The target was an SH3 domain-containing protein from Streptomyces.

Target sequence: MKFTKRISAVAATTALLAGLGGTVGATSASAAGPCDRPSVTNNSSAYGYFLGDYHLKTAPAAECGNVASVKKGAKFYVWCAVENYYGHVWVYGRLDGTNTKGWESGDNVSYESGSLKHC

Starting nanobody, the first baseline: EVQLVESGGGLVQPGGSLRLSCAASGFSFILSGMSWVRQAPGKGLEWVATIRYLGDRTDYVDSVKGRFTISRDNAKKSLYLQMNSLRAEDTAVYYCAKYDKDRPYDFSRGQGTLVTVSS

Modelled complex:
Amino acid sequence: MKFTKRISAVAATTALLAGLGGTVGATSASAAGPCDRPSVTNNSSAYGYFLGDYHLKTAPAAECGNVASVKKGAKFYVWCAVENYYGHVWVYGRLDGTNTKGWESGDNVSYESGSLKHC
Amino acid sequence: EVQLVESGGGLVQPGGSLRLSCAASGFSFILSGMSWVRQAPGKGLEWVATIRYLGDRTDYVDSVKGRFTISRDNAKKSLYLQMNSLRAEDTAVYYCAKYDKDRPYDFSRGQGTLVTVSS
């Protein structure tokens, strides 16, 4: 439920009510902060490519620690996805050709194929 | 570059129906929650409906509940709004919206499609 406070009057039920965040969804029942690490499961047969030069992260938010640098066009095997602390979609997966695993914003990946599942 | 192209608007009598479509490109559609927002003449933007990235949850502003249905086809990278029992107050330009990963008010939208409900 990630509508802003400015939509919140309308989204009160959707936010969960939370108004200030998700509604009755994955709110305070989820991680206590943006860098708490959700459980992950390799339950998707999905992959994509990075749309630019980024970092894989230790947790599903941009302010979290870095695991590795990634280059535009590198292939990323997507294992699962979550809505993060801010309600944005982040994916967890593995860099092609390596054992390196980490989180990346859904906006930074060109999703190409496979079924995507929630972590 | 994110592109969203809305279509399906038109002139309809009160009580009528329309189906809006939004074609998405330039981002990983399945990795984004999607919304419809609208702007009545001379007014600000109003959130209408949201659908989760997997399509398994939807939310609506109270004034359209029971009349409008949001849906998505992730394989076709398309978002839809079925609007039934239209009323004069539904007259607006309708925009398909993709929220930015960092700020709830930052969103991409197309040029919109005009819905006019008039006798």
């Amino acid at each position: 439920m990630k509508f802003t406070k400015r939509i919140s009057a309308v989204a009160a039920t959707t936010a969960l009510l939370a108004g200030l965040g998700g509604t009755v969804g994955a709110t305070s029942a989820s991680a206590a902060g943006p860098c708490d690490r959700p459980s992950v499961t390799n339950n998707s047969s999905a992959y994509g490519y990075f749309l630019g030069d980024y970092h894989l992260k230790t947790a599903p938010a941009a302010e979290c620690g870095n695991v590795a640098s990634v280059k535009k066009g590198a292939k990323f095997y997507v294992w699962c996805a979550v809505e993060n602390y801010y309600g944005h979609v982040w994916v967890y997966g593995r860099l092609d050709g390596t054992n390196t695993k980490g989180w990346e914003s859904g906006d930074n990946v060109s999703y190409e194929s496979g079924s995507l599942k929630h972590c | 570059e994110v592109q969203l192209v809305e279509s399906g608007g038109g002139l309809v009598q009160p009580g009528g129906s329309l189906r809006l479509s939004c074609a998405a490109s330039g981002f990983s559609f399945i990795l984004s929650g999607m919304s419809w927002v609208r702007q009545a003449p001379g007014k600000g933007l109003e959130w209408v409906a949201t659908i989760r990235y997997l399509g398994d949850r939807t939310d609506y502003v109270d004034s359209v509940k029971g009349r409008f249905t949001i849906s998505r086809d992730n394989a076709k990278k398309s978002l839809y709004l079925q609007m039934n029992s239209l009323r004069a107050e539904d007259t607006a330009v309708y925009y398909c919206a993709k929220y930015d990963k960092d700020r709830p008010y930052d969103f991409s939208r197309g040029q919109g499609t005009l819905v006019t409900v008039s006798s």

All structures and binding outcomes here were computed predictions, not laboratory measurements.

## Mutant 1: R52Y+D100T

The binder's Arg52 hydrogen-bonded to target His118, and its Asp100 backbone to target His88. With R52Y+D100T included, the binder was predicted to underperform the baseline. No reliable pose emerged to explain why.

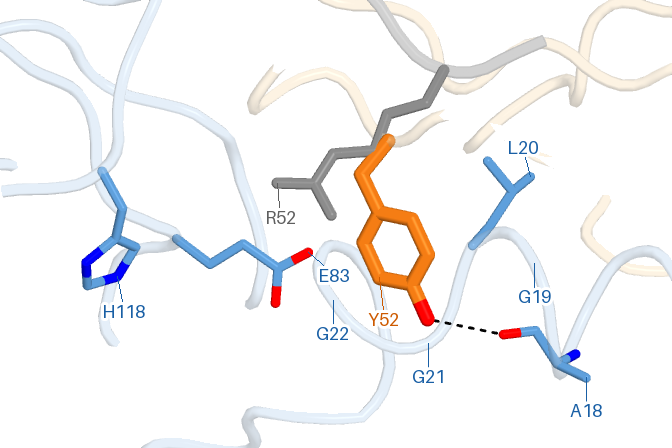
R52Y, with the old side chain gray, the new one orange and target residues blue, including Glu83 and His118. Each close-up shows one of several predicted models, with close polar atoms joined by dashes; some don't hold up in repeat predictions, and the text doesn't count them.

## Mutant 2: L31D+R52K

Binder Leu31, in CDR1, nestled against target Val89, Val91, Gly106 and Tyr111, while Arg52 bonded to target His118. Relative to the baseline, L31D+R52K lowered predicted affinity. The new contacts were uncertain, but burying a charged aspartate in that greasy patch was probably costly.

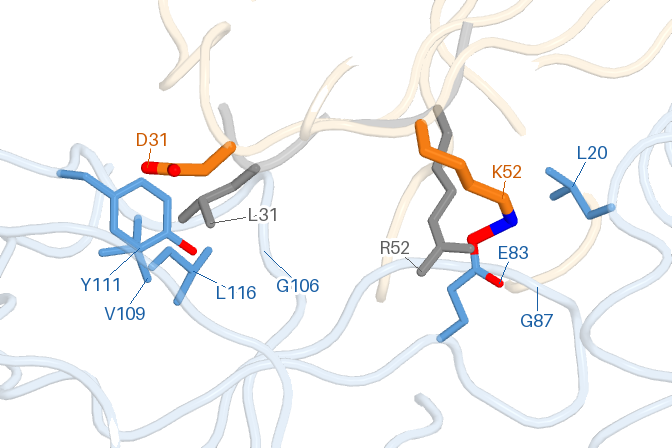
L31D+R52K near target Glu83, Gly106 and Tyr111.

## Mutant 3: I30M+S32A

Binder Ile30 leaned on target Tyr111 and Leu116, and Ser32 grazed target Val89 and Asp107. Grafting I30M+S32A onto the baseline loosened its modelled grip. The mutant could not be placed reliably; flexible methionine may have fitted less snugly than branched isoleucine.

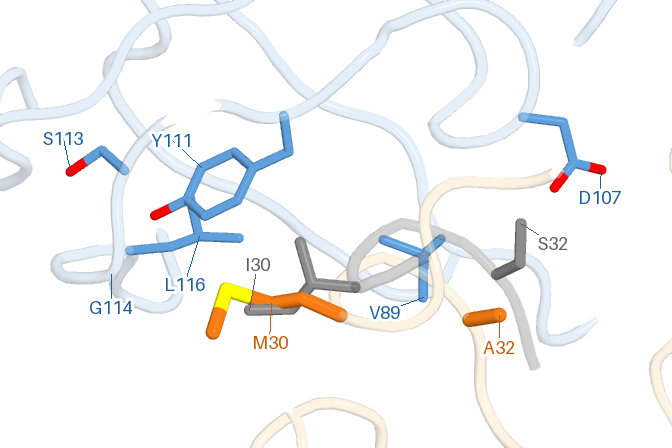
I30M+S32A near target Val89, Asp107, Tyr111 and Leu116.

## Mutant 4: I30L+S32K

I30L+S32K changed the same binder pair, Ile30 against target Tyr111 and Leu116 and Ser32 at the interface's edge. Checked in silico, it looked like a downgrade. Without a dependable pose, leucine's different branching and lysine's bulk both remained possible causes.

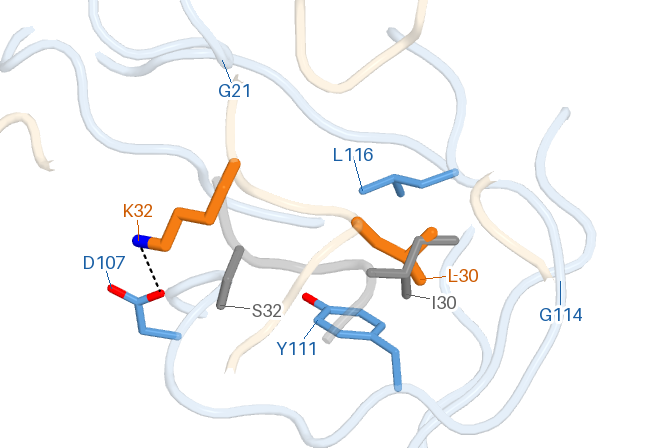
I30L+S32K near target Asp107, Tyr111 and Leu116.

## Mutant 5: S28D+Y53H

Binder Ser28 hydrogen-bonded to the target backbone at Val109 and Tyr111. Tyr53, in CDR2, lay against target Ala81, Glu83, Val89 and Leu116, bonding to the Ala81 backbone and His118. For S28D+Y53H, predicted affinity was lower than the baseline's. Its contacts were unresolved, but aspartate lacks serine's hydrogen-bond donor and histidine offers less hydrophobic surface, so either could have hurt.

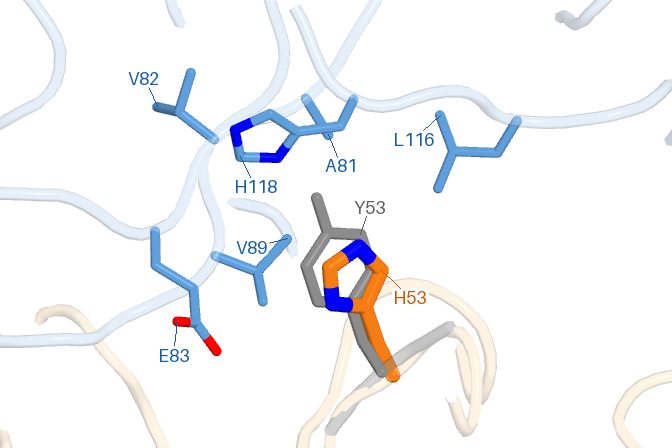
Y53H laid onto the baseline pose, near target Ala81, Glu83 and Val89.

## Mutant 6: S28T+Y105R

S28T+Y105R replaced the binder's backbone-binding Ser28 and its Tyr105, which skimmed target Arg6 and Ile7. Of baseline and mutant, the better predicted binder was the baseline. No clear pose formed, though threonine's extra methyl might have crowded the target backbone.

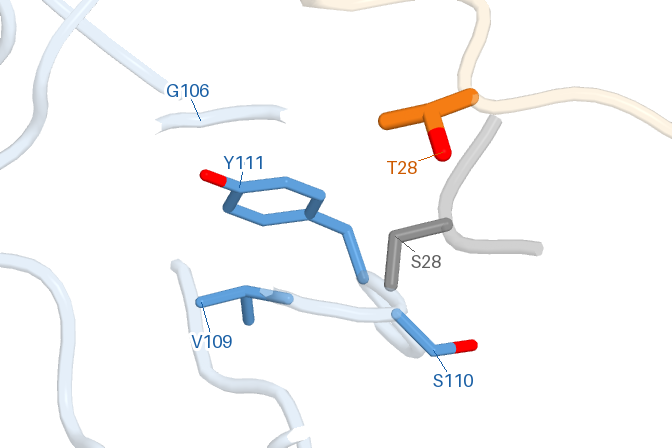
S28T near target Val109, Ser110 and Tyr111.

## Mutant 7: Y99P+Y105S

In the binder's CDR3, Tyr99 had no lasting contact, and Tyr105 only brushed target Arg6 and Ile7. With Y99P+Y105S in place, the binder was predicted to outbind the baseline, and both replacements were carried forward.

The pose shifted: binder Pro99 met target His88, Ser105 grazed target Phe3, Leu54 gained target Lys117, and Leu31 lost target Val91. Proline may have stiffened the loop helpfully, but neither replacement was tested alone.

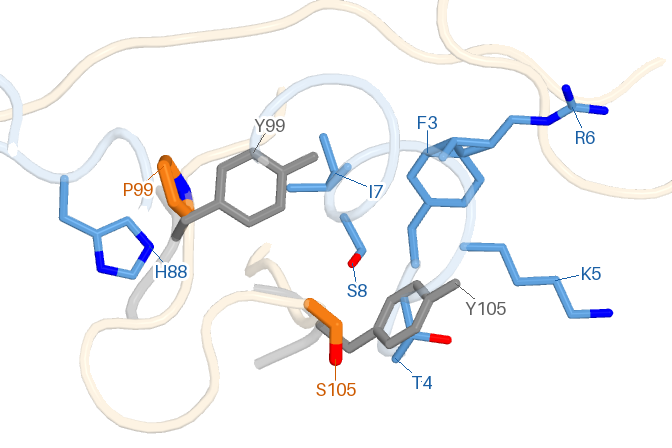
Y99P+Y105S near target Phe3, Arg6, Ile7 and His88.

## Mutant 8: S28R+I30L

Binder Ser28 still held the target backbone, and Ile30 still touched target Tyr111 and Leu116. Against the new baseline, S28R+I30L sharply lowered computed affinity. The geometry was uncertain, but arginine was plausibly too long for serine's niche.

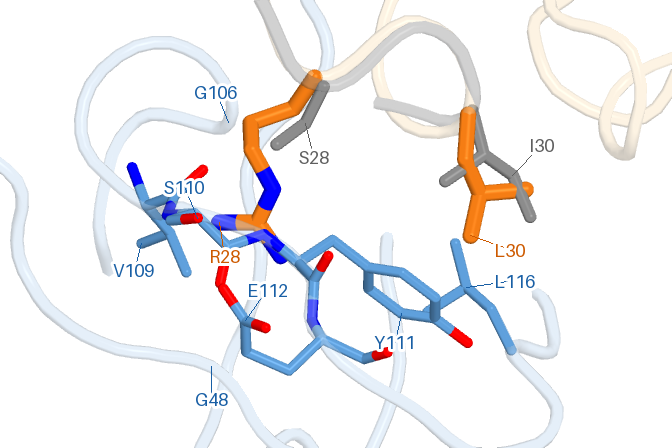
S28R+I30L laid onto the baseline pose, near target Val109, Tyr111 and Leu116.

## Mutant 9: S28Q+Y53K

The binder's Ser28 bonded to target Val109 and Tyr111, while its Tyr53 covered the target patch around Ala81 and Val89. Adding S28Q+Y53K to the baseline greatly weakened its predicted grip. No trustworthy pose resulted; long, flexible side chains probably stood in poorly for a short hydroxyl and a flat ring.

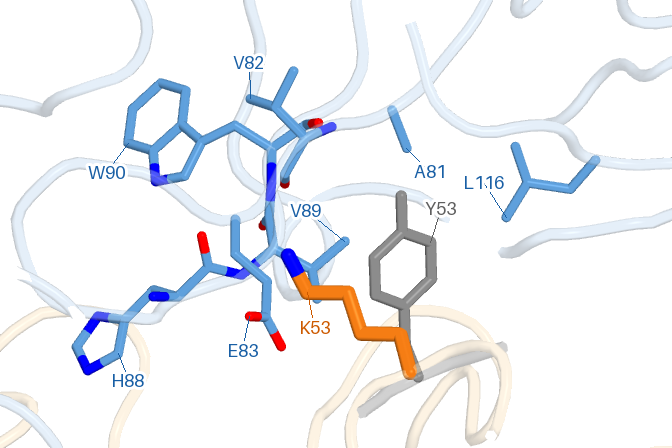
Y53K laid onto the baseline pose, near target Ala81, Glu83 and Val89.

## Mutant 10: L31V+F107Y

Binder Leu31 touched target Val89, Gly106 and Tyr111, and binder Phe107 touched target Phe3 and Ile7. In silico, L31V+F107Y looked like a step down.

Val31 kept those partners, but Tyr107 kept only Phe3. As the pose moved, binder Ser28 lost its bond to target Tyr111, and Arg52 traded its bond to target His118 for a salt bridge with target Glu83. Shorter valine may have pulled CDR1 out of position.

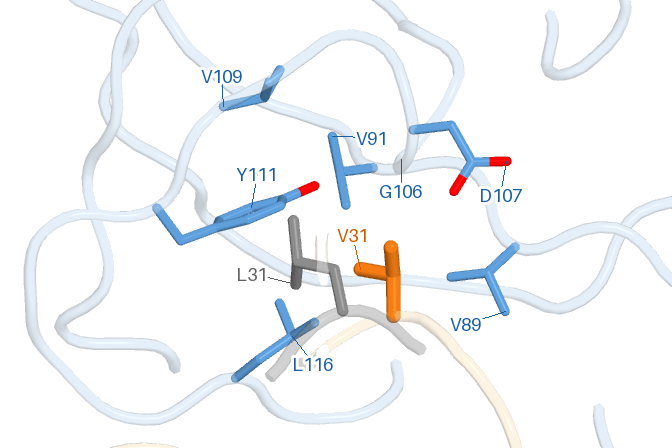
L31V near target Val89, Gly106 and Tyr111.

## Mutant 11: R52N+Y53H

Binder Arg52 and Tyr53 both rested on target Glu83 and bonded to target His118. Computed affinity for R52N+Y53H came out below the baseline's.

In the shifted pose, Asn52 scarcely reached either partner. His53 retained target Glu83 and Val89 but lost Ala81, Leu116 and His118, suggesting that the smaller ring covered too little of the patch.

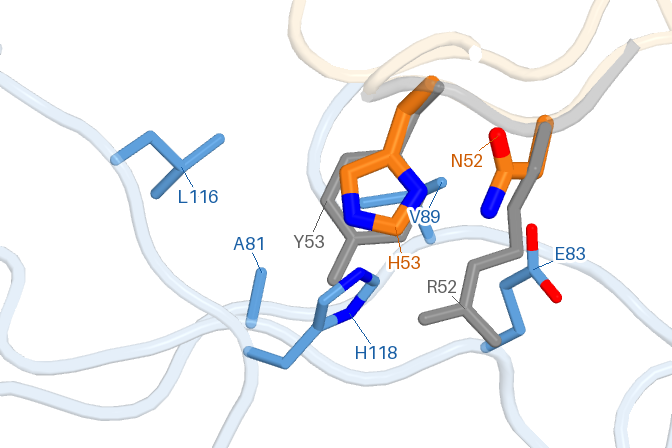
R52N+Y53H, with the old binder laid onto the new pose, near target Glu83, Val89 and His118.

## Mutant 12: L31M+D106S

Binder Leu31 sat against target Val89, Gly106 and Tyr111, whereas binder Asp106 had no consistent partner. Between the baseline and L31M+D106S, the baseline was by far the better predicted binder. Methionine is also hydrophobic, and there was no credible pose to explain so large a drop.

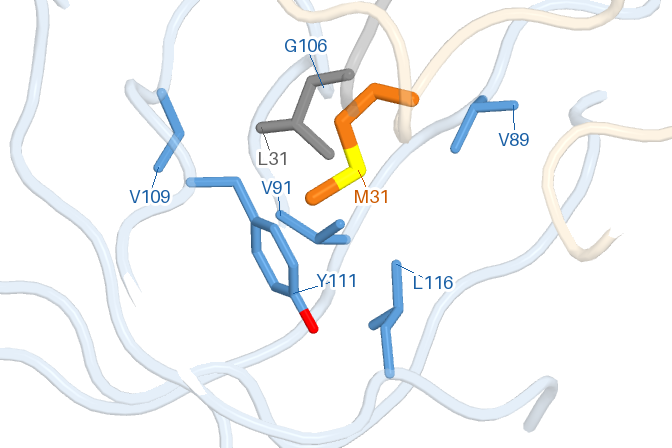
L31M near target Val89, Val91 and Tyr111.

## Mutant 13: Y53K+D100P

Binder Tyr53 spanned target Ala81, Glu83, Val89 and Leu116, while Asp100 now just grazed target His88. Carrying Y53K+D100P, the binder was expected to fall far short of the baseline. Its placement was unclear; losing the ring or constraining CDR3 here could have been responsible.

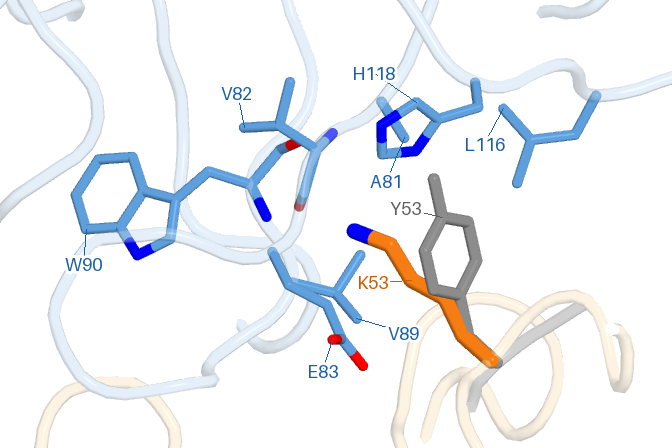
Y53K laid onto the baseline pose, near target Val89, Leu116 and His118.

## Mutant 14: S32F+R103Q

Binder Ser32 lightly touched target Val89, and binder Arg103 made no persistent contact. With S32F+R103Q, predicted affinity dropped far below the baseline's. The model settled on no pose, but phenylalanine may have been too bulky at position 32.

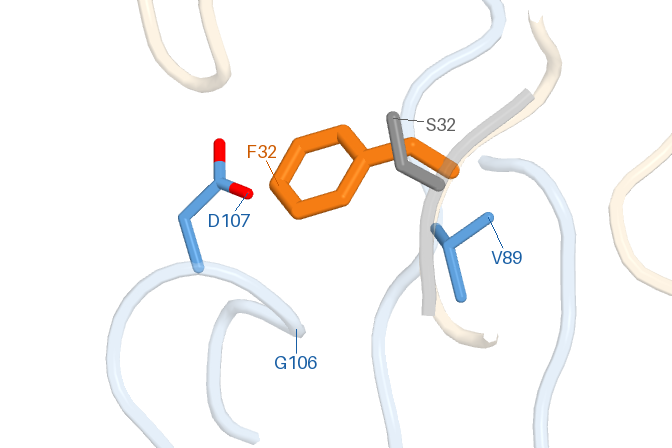
S32F laid onto the baseline pose, near target Val89, Gly106 and Asp107.

## Mutant 15: L31F+R52S

Binder Leu31 contacted target Val89, Gly106 and Tyr111, and Arg52 engaged target Glu83 and His118. Grafting L31F+R52S onto the baseline greatly tightened its modelled grip, making this the new baseline.

The pose shifted, and Phe31 reached target Val91, Gly106, Val109, Tyr111 and Leu116. Ser52 hardly touched target Glu83, which formed a salt bridge with binder Arg57. The broad, rigid ring probably filled the hydrophobic patch better, although shrinking residue 52 may also have helped.

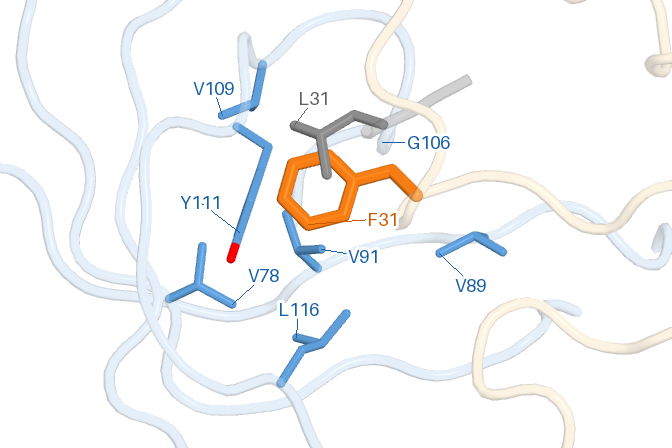
L31F near target Val91, Val109, Tyr111 and Leu116.

## Mutant 16: S105Y+D106G

Binder Ser105 now had no stable partner, and Asp106 bonded to the backbone of target Ala9. Checked computationally, S105Y+D106G looked like an upgrade and became the baseline.

The restored Tyr105 lay against target Ala18 in an altered pose. Binder Gly106 made no lasting contact, and binder Arg57 lost its salt bridge. Added packing and glycine's backbone freedom may have outweighed the lost polar contacts.

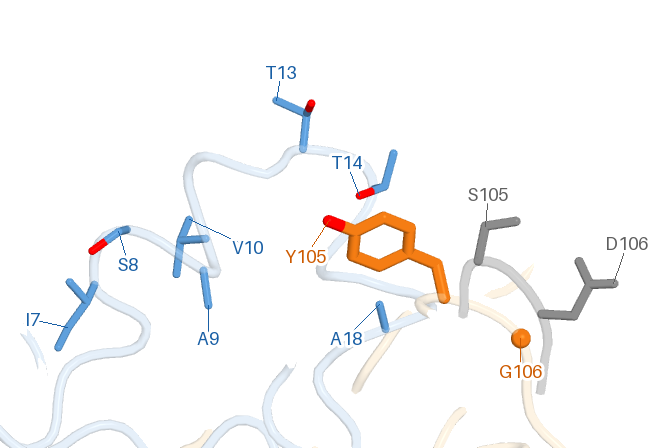
S105Y+D106G near target Ala9, Thr14 and Ala18.

## Mutant 17: F31V+G33N

Binder Phe31 filled the patch around target Val91 and Tyr111, and Gly33 skimmed target Val89. For F31V+G33N, predicted affinity was far lower than the baseline's.

Val31 reached only target Val89, Gly106 and Tyr111, while Asn33 bonded to target Glu83 and the Ser8 backbone. The repositioned binder gained framework contacts, but its Ser28 lost the bond to target Tyr111 and its Leu54 left target Leu116 and Lys117. The new contacts apparently could not repay these losses.

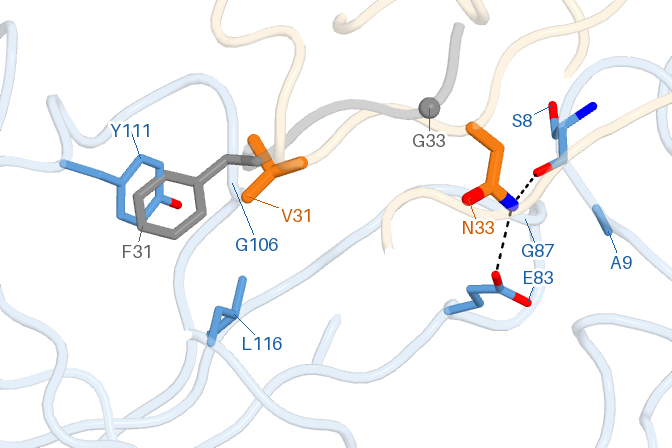
F31V+G33N near target Ser8, Glu83 and Tyr111.

## Mutant 18: Y53F+R57L

Binder Tyr53 both packed against and bonded to target Ala81 and His118, while Arg57 rested on target Thr23. Of the baseline and Y53F+R57L, neither was predicted to bind clearly better, so the baseline stayed.

Phe53 lost the hydrogen bonds but kept the packing and added target Val82; Leu57 met target Lys5. The ring probably mattered more than its hydroxyl, though other contacts gained as the pose shifted may have compensated.

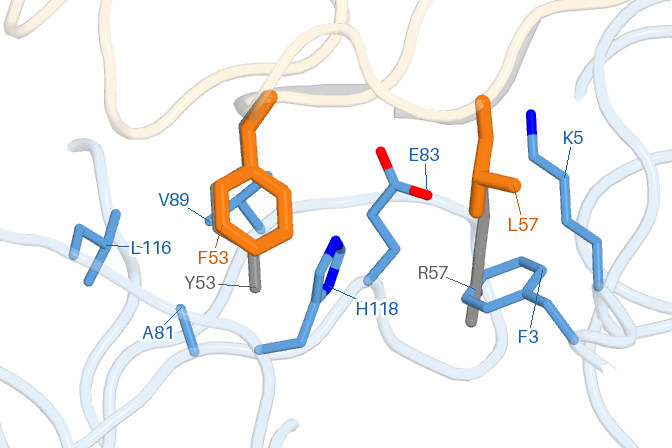
Y53F+R57L near target Lys5, Ala81 and His118.

## What the predictions favored

The best design was mutant 16, predicted to bind far better than the start and differing from it by L31F+R52S+Y99P+D106G.

Final sequence: EVQLVESGGGLVQPGGSLRLSCAASGFSFIFSGMSWVRQAPGKGLEWVATISYLGDRTDYVDSVKGRFTISRDNAKKSLYLQMNSLRAEDTAVYYCAKPDKDRPYGFSRGQGTLVTVSS

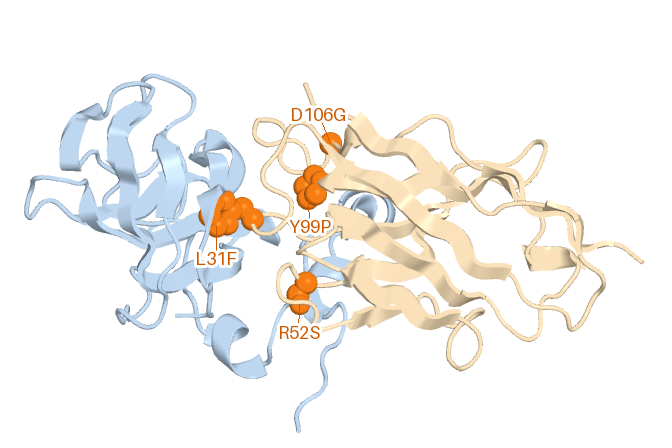
The final complex, with the target pale blue, the binder pale orange and side chains that differ from the start as orange spheres.

Because replacements came in pairs, preferences at single positions remained inferences. The predictions favored aromatic rings on the target's hydrophobic patches: phenylalanine at binder position 31, against target Val91, Val109, Tyr111 and Leu116, and tyrosine or phenylalanine at 53, against target Ala81, Val89 and Leu116. They also favored the binder's small Ser28 for bonding to the target backbone, with branched Ile30 packing nearby.

Around this core, binder Lys98 formed a salt bridge with target Asp107, Lys101 bonded to target Asn108, and Leu54 and Asp56 engaged target His118. Binder Trp47, Thr50, Tyr105 and Phe107 covered the target stretch from Leu16 to Leu20. Serine at 52, proline at 99 and glycine at 106 accompanied predicted gains, perhaps by helping the binder's loops settle.

The predictions disfavored mutants with larger side chains at binder positions 28, 32 or 33, leucine or methionine at 30, aspartate, valine or methionine at 31, and histidine or lysine at 53.